A glutamate places a negative charge at the head of a largely nonpolar stretch of strand in the target, the sulfur carrier protein ThiS from Actinomycetes. The binder directed at this surface is an antibody Fv, numbered sequentially along each chain. All structures here are predicted, and the binding outcomes are computed from them rather than measured.

Target sequence: MSDTMPDTMPTTVRVNGEERPVTASTTVGDIVHEVTGQNPESGELGLAVALDAAIVPRSRWATTGVHDGAEIEIITAMQGG

Starting design: VH: QVQLQESGPGLVKPSETLSLTCTVSGFSVDEYLWHWVRQAPGKGLEWLGVIFDEGGTFYNTPFTSRLTISVDTSKNQFSLKLSSVTAADTAVYYCARQGASSLDHWGQGTLVTVSS VL: EIVLTQSPDFQSVTPKEKVTITCRASQSVSYLVHWYQQKPDQSPKLLIKHGKTLLSGIPSRFSGSGSGTDFTLTINSLEAEDAATYYCQQGLVLPYTFGQGTKLEIK

Predicted complex (target, then binder):
Amino acid sequence: MSDTMPDTMPTTVRVNGEERPVTASTTVGDIVHEVTGQNPESGELGLAVALDAAIVPRSRWATTGVHDGAEIEIITAMQGG
Amino acid sequence: QVQLQESGPGLVKPSETLSLTCTVSGFSVDEYLWHWVRQAPGKGLEWLGVIFDEGGTFYNTPFTSRLTISVDTSKNQFSLKLSSVTAADTAVYYCARQGASSLDHWGQGTLVTVSS
Amino acid sequence: EIVLTQSPDFQSVTPKEKVTITCRASQSVSYLVHWYQQKPDQSPKLLIKHGKTLLSGIPSRFSGSGSGTDFTLTINSLEAEDAATYYCQQGLVLPYTFGQGTKLEIK
Repeated sequence: MSDTMPDTMPTTVRVNGEERPVTASTTVGDIVHEVTGQNPESGELGLAVALDAAIVPRSRWATTGVHDGAEIEIITAMQGG
Repeated sequence: QVQLQESGPGLVKPSETLSLTCTVSGFSVDEYLWHWVRQAPGKGLEWLGVIFDEGGTFYNTPFTSRLTISVDTSKNQFSLKLSSVTAADTAVYYCARQGASSLDHWGQGTLVTVSS
Repeated sequence: EIVLTQSPDFQSVTPKEKVTITCRASQSVSYLVHWYQQKPDQSPKLLIKHGKTLLSGIPSRFSGSGSGTDFTLTINSLEAEDAATYYCQQGLVLPYTFGQGTKLEIK
């Protein structure tokens, strides 16, 4: 495998208050997977995502893109506190 | 203009079920997460639970056996039922909308008194 | 669950003074702390989200700061209508939790 520098403009979003670099093809579903380790198509309950203060329905996670400066909040339950 | 309005009986007998409905206008109830919060007279805010857009719920630990939150999309409403009430459940009950991780819209609140 | 402890519980304040209210979390909540104002017989009103972002229509005398476990709400030059109870809330994990409240009274 050769080392390749992609020719993409950096895009940054904020996920649960922390900045994270993303690409033009990153979806809400990708971010959920990276942050939680959950496959977004698995249907696990008690997990929700807001993009710019609006809930993204789970059925649209895989097709919902993000923009530079987006605020994303992943809502999960803490087991056993 | 988002409006939330709690409704239900203001007086409930001990051991019975407290039942409240929040009517939502300005948004579809299936587009957001919806919460119940209560406040005993002279006390602080106590978070009760949430219903997610896919219908799942999460309840605060003291209420897991007594609380049910549900949604009726045809009426654009969500509801709270709290079973086996005591005087300790006397409070003002608020419904609220989640905006990101905050509660950005609140109903005006309704007092429910648990008394014989 | 994440416990939020506010300080002070109560403060009697003089108009035009600077008031500082703190909120300490039992574990890091990043900057996902929100502040509410509740006037007597009213619903809570969201003032500040994400530690420091004022909502539209909130006077600039209100400011927020902090991250991690320690957060501060500041009222610069208090006005009489600021007499209320103030709550912090963490938004990182469920169950959401509130601080116990800080009541401000004039004089």

The glutamate is target E73, and its strand continues through I75 to M78. Each variant is built on and compared with the reference, the best design so far, which is initially the starting design.

## Variant 1

For heavy-chain F52D with light-chain Y31I, the model expects binding to fall. In the reference, heavy-chain F52 lies against target G46, L47, A48 and I75, while light-chain Y31 hydrogen-bonds to target R14 and the G17 backbone. The variant cannot be placed reliably. A charge facing a nonpolar patch and the removal of the tyrosine hydroxyl are both plausible causes.

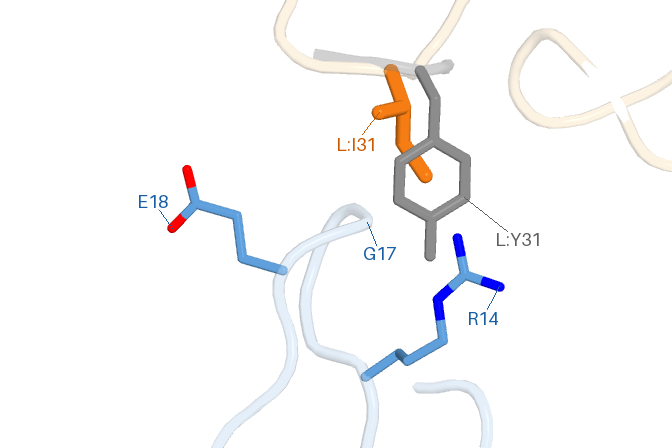
Light-chain Y31I is shown near target R14, G17 and E18, with the old side chain gray, the new one orange and target residues blue. Dashes in these pictures mark polar contacts in a single prediction; the text goes by what most predictions agree on, which may be fewer bonds.

## Variant 2

Predicted binding after heavy-chain D53G/S101G with light-chain L32R is much stronger, and this variant becomes the reference. Light-chain L32 only rests against target N16, whereas the arginine also hydrogen-bonds to N16 and the I74 backbone and forms a salt bridge with E73. The glycines give up packing against target I55 and hydrogen bonding to E73.

The pose also shifts. Heavy-chain E31 pairs backbone to backbone with target I55, and heavy-chain Y32 meets target A53 and A54, while heavy-chain L33 and F52 lose some packing. The glycines may make room for this arrangement, but the contributions cannot be separated.

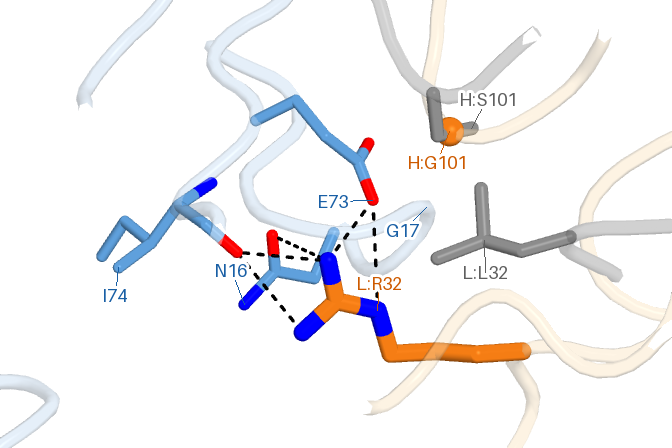
Light-chain L32R and heavy-chain S101G are shown with target N16, G17, E73 and I74.

## Variant 3

If heavy-chain L33G/G101L and light-chain G91M are introduced, the prediction is severely impaired binding. Heavy-chain L33 covers target I55 and I75 in the reference, and both replaced glycines graze target E73. No dependable pose emerges, possibly because the changes remove nonpolar packing while crowding the glutamate.

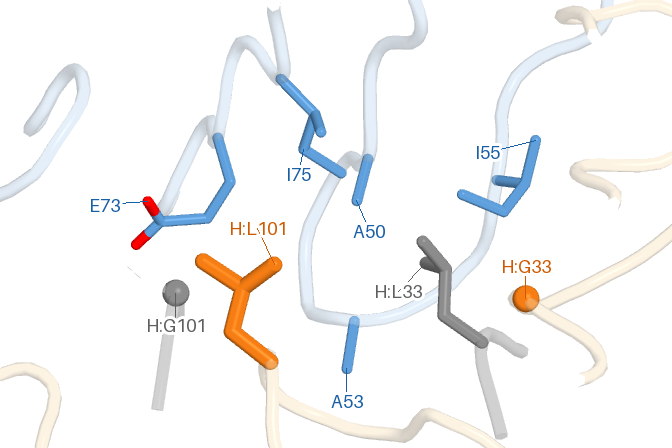
Heavy-chain L33G/G101L is shown with target A50, A53, I55, E73 and I75.

## Variant 4

The predicted effect of heavy-chain E31H/E54F is that binding gets much weaker. The histidine keeps the backbone hydrogen bond to target I55, and heavy-chain position 54 trades contact with target P57 for I55. These contacts do not explain so large a loss, although removing negative charges might contribute.

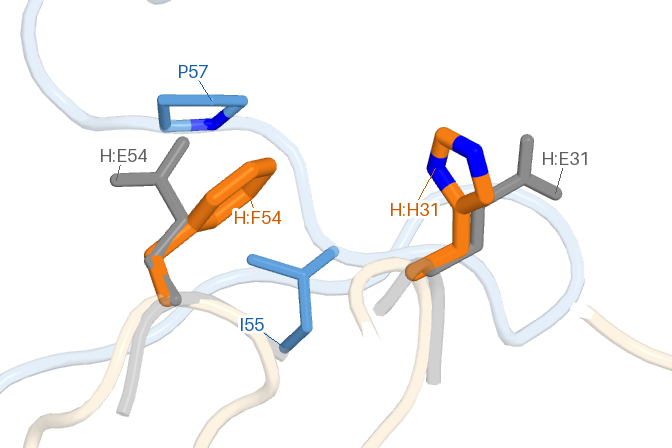
Heavy-chain E31H/E54F is shown with target I55 and P57.

## Variant 5

Heavy-chain Y32R/F52Y with light-chain G91A is expected to bind about as tightly as the reference, which is retained. The arginine preserves packing against target A53 and A54 and adds a hydrogen bond to the A53 backbone. Heavy-chain Y52 reaches target L47 as well as A48. Losses may offset these gains: light-chain position 91 no longer brushes target E73, and light-chain L94 loses its backbone bond to target M78.

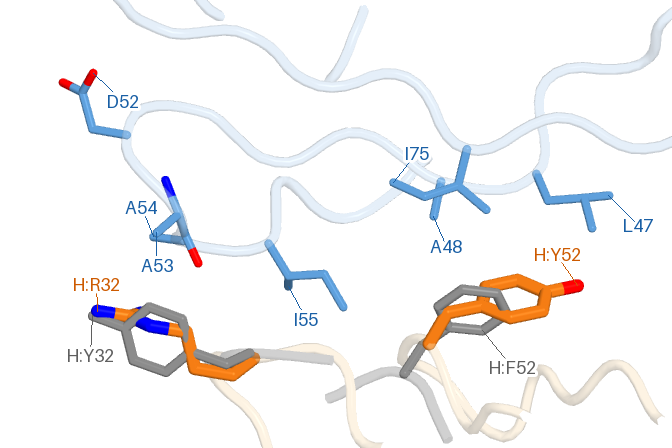
Heavy-chain Y32R/F52Y is shown with target L47, A48, A53 and A54.

## Variant 6

For heavy-chain R97V with light-chain L94M, the model expects binding to fall sharply. Light-chain L94 packs against target I75 and A77 and pairs with the backbone of T76 and M78, while heavy-chain R97 only skims target A53. The variant's placement is uncertain. Methionine may fit the strand less well, or the arginine may help shape its own loop.

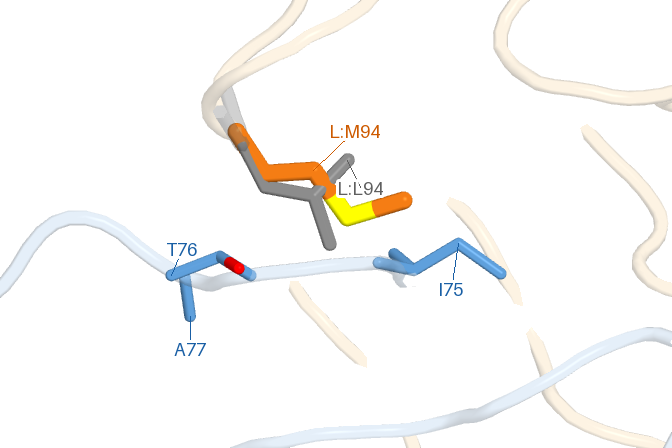
Light-chain L94M is laid onto the reference pose beside target I75, T76 and A77.

## Variant 7

Modelled binding after heavy-chain Y32S with light-chain Y31F/L94H is much weaker, with no reliable pose. The replaced residues contact target A53 and A54, E18, and the I75 to M78 stretch, respectively. Serine probably covers the alanines poorly, and a polar histidine may not suit the nonpolar strand, but neither effect is isolated.

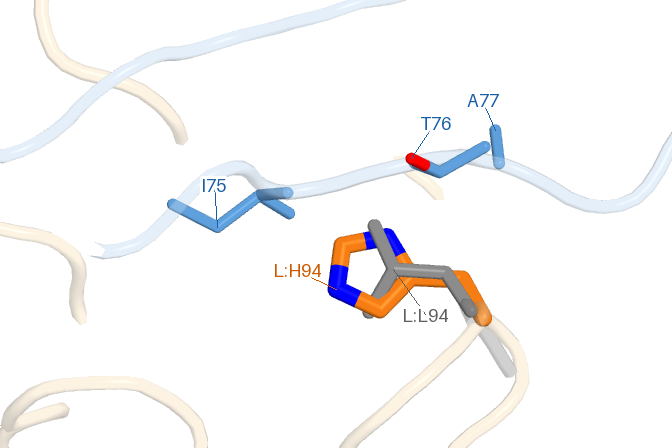
Light-chain L94H is laid onto the reference pose beside target I75, T76 and A77.

## Variant 8

If heavy-chain L33D/G99Y and light-chain L92M are introduced, the computed verdict is a large impairment of binding. The model finds no convincing arrangement. Aspartate would put a charge where leucine meets target I55 and I75, which is probably costly. Heavy-chain G99 and light-chain L92 make only glancing contact with target A53 and T76, respectively, though a tyrosine in place of glycine could also crowd the interface.

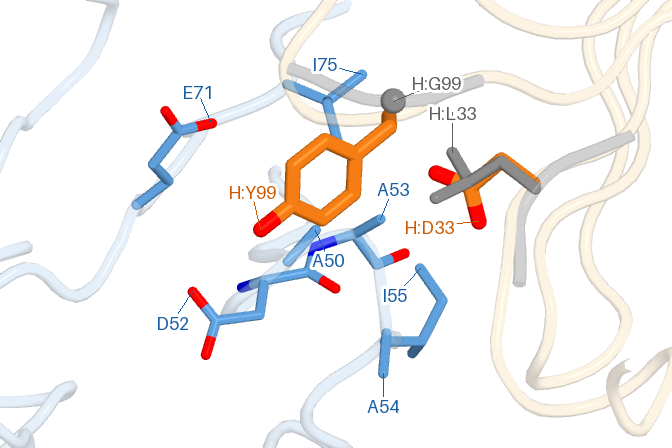
Heavy-chain L33D/G99Y is laid onto the reference pose near target A53, I55 and I75.

## Variant 9

The expected effect of heavy-chain G101E with light-chain R32K/V93T is that binding gets much weaker. The variant has no well-defined pose. Lysine keeps the charge of light-chain R32 but lacks the branched tip suited to linking target N16, E73 and I74. The new glutamate may also repel target E73, and threonine adds polarity where valine meets target M78.

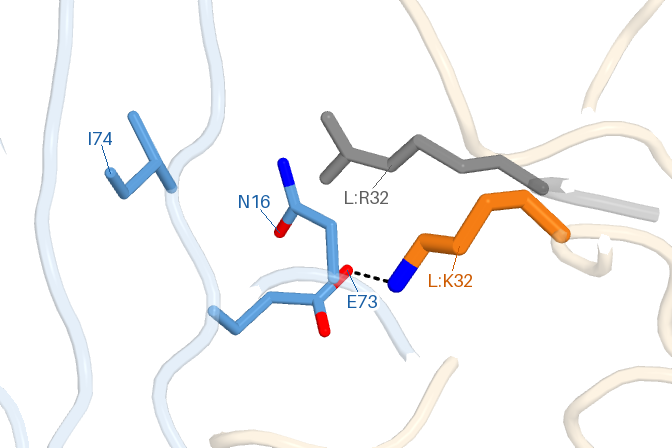
Light-chain R32K is shown with target N16, E73 and I74.

## Variant 10

Heavy-chain A100T with light-chain H50Y is predicted to make a tighter binder, and both changes enter the reference. The alanine scarcely reaches target E71 and E73, whereas threonine sits against D52, A53 and E71. The tyrosine reproduces the histidine's packing against target N16 and G17 and its hydrogen bond to E73. The added threonine contacts are therefore the likelier explanation.

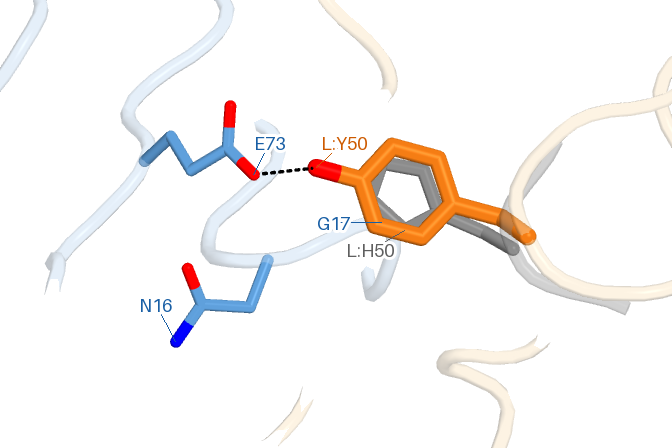
Light-chain H50Y is shown with target N16, G17 and E73.

## Variant 11

For light-chain Y31I/Y50H, the model expects binding to rise, making this the new reference. Isoleucine contacts target G17 in addition to the E18 that tyrosine touches, and the restored histidine keeps the same partners, target N16, G17 and E73. Closer packing at light-chain position 31 may account for the gain. Y31I also occurs in variant 1, which suggests that heavy-chain F52D is the liability there, although the surrounding design differs.

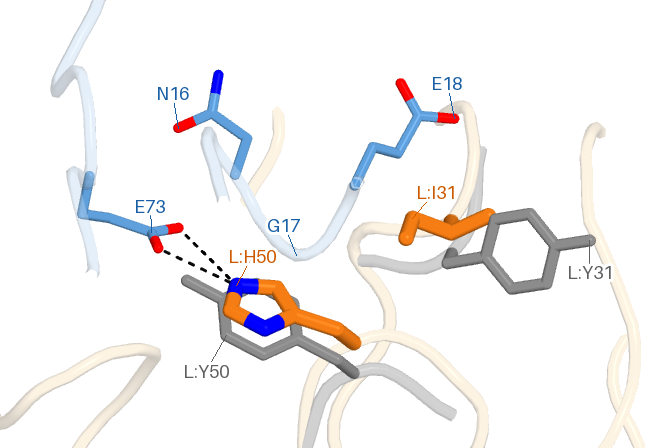
Light-chain Y31I/Y50H is shown with target N16, G17, E18 and E73.

## Variant 12

Predicted binding after heavy-chain L33M/F52W is about the same, so the reference stands. Methionine covers target I55 and I75 as leucine does, and tryptophan extends the contact with target A48 to L47 and I55. Heavy-chain T100 gains a hydrogen bond to target E71, while light-chain L94 loses packing against target T76. Both changed positions appear to tolerate other large hydrophobic side chains.

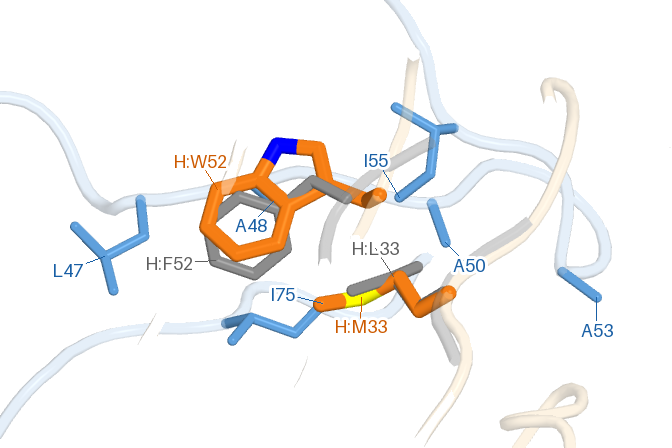
Heavy-chain L33M/F52W is shown with target L47, A48, I55 and I75.

## Variant 13

If heavy-chain F52N and light-chain V93T are introduced, the prediction is impaired binding. Asparagine loses the ring's contact with target A48 and finds no stable replacement. Light-chain T93 stays against target M78 and adds hydrogen bonds to the T76 and M78 backbone, and heavy-chain T100 bonds to target E71. The new polar contacts apparently fail to compensate for the lost aromatic packing.

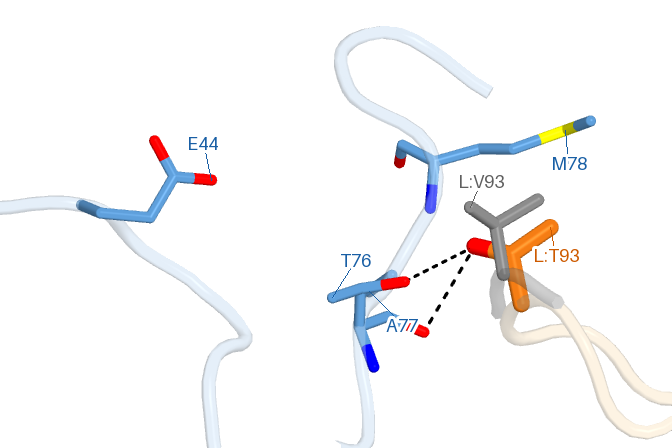
Light-chain V93T is shown with target E44, T76, A77 and M78.

## Variant 14

The modelled effect of heavy-chain Y32W/F58Y is that binding gets weaker. Tryptophan retains contact with target A53 and A54, the new tyrosine reaches target G81 as well as A77, and heavy-chain T100 again bonds to target E71. The contacts do not account for the decline.

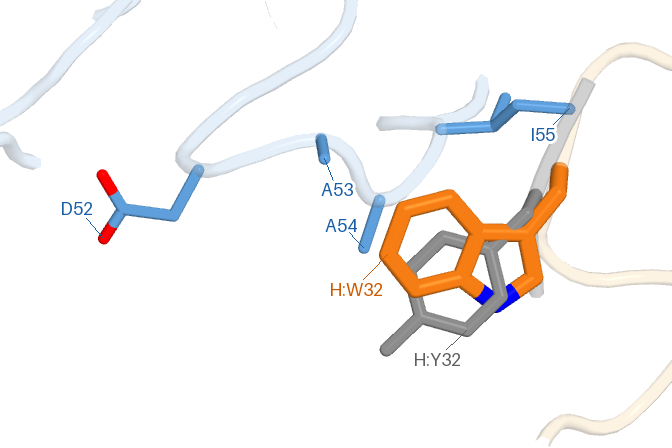
Heavy-chain Y32W is shown with target D52, A53, A54 and I55.

## Variant 15

Heavy-chain F58L/Q98F is predicted to make the binder neither appreciably tighter nor looser, and the reference is kept. Leucine preserves the contact with target A77. Heavy-chain F98 lies against target E73 and I75, which the glutamine only brushes, and light-chain I2 now meets target M78. The extra packing brings no evident benefit.

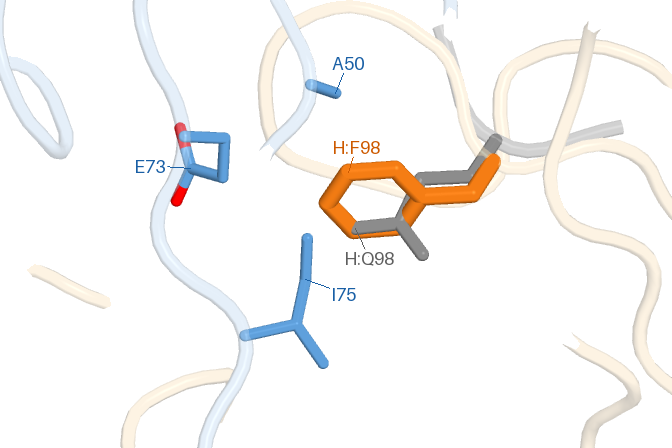
Heavy-chain Q98F is shown with target A50, E73 and I75.

## Resulting design

The best design is variant 11, which carries heavy-chain D53G/A100T/S101G and light-chain Y31I/L32R. Its interface is confidently modelled, and its predicted binding is much stronger than that of the starting design.

Final design: VH: QVQLQESGPGLVKPSETLSLTCTVSGFSVDEYLWHWVRQAPGKGLEWLGVIFGEGGTFYNTPFTSRLTISVDTSKNQFSLKLSSVTAADTAVYYCARQGTGSLDHWGQGTLVTVSS VL: EIVLTQSPDFQSVTPKEKVTITCRASQSVSIRVHWYQQKPDQSPKLLIKHGKTLLSGIPSRFSGSGSGTDFTLTINSLEAEDAATYYCQQGLVLPYTFGQGTKLEIK

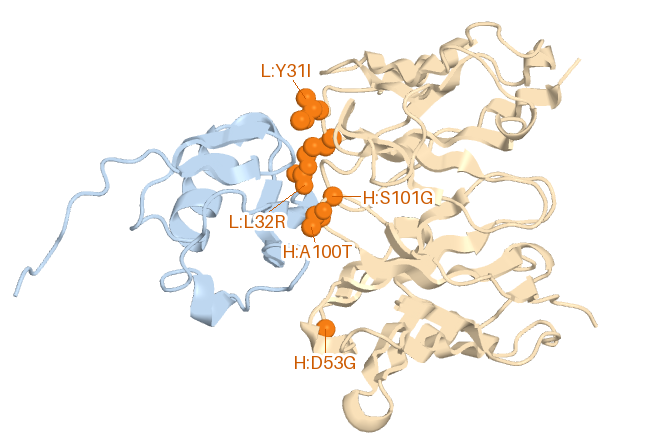
The whole final complex is shown with the target pale blue, the binder pale orange and side chains that differ from the start as orange spheres.

Because every variant combines changes, preferences at single positions are inferences. Around target E73, the predictions favor arginine at light-chain 32, a hydrogen-bonding ring at light-chain 50 and glycine at heavy-chain 101. Nearby, they favor threonine at heavy-chain 100 against target D52, A53 and E71, and isoleucine at light-chain 31 against target G17 and E18. Light-chain K49 and T53 supply polar contacts to target E71 and R14, respectively.

On the nonpolar surface, the predictions favor leucine or methionine at heavy-chain 33 over target I55 and I75, an aromatic ring at heavy-chain 52 over target A48, and phenylalanine or leucine at heavy-chain 58 over target A77. Heavy-chain Y32 covers target A53 and A54, and light-chain V93 and L94 line the I75 to M78 strand. Backbone hydrogen bonds join heavy-chain E31 to target I55 and light-chain L94 to target T76.

The predictions disfavor small or charged residues at heavy-chain 33, small polar ones at heavy-chain 52, bulk or negative charge at heavy-chain 101, and replacement of light-chain R32 or L94. Additional contacts alone are no assurance of better predicted binding.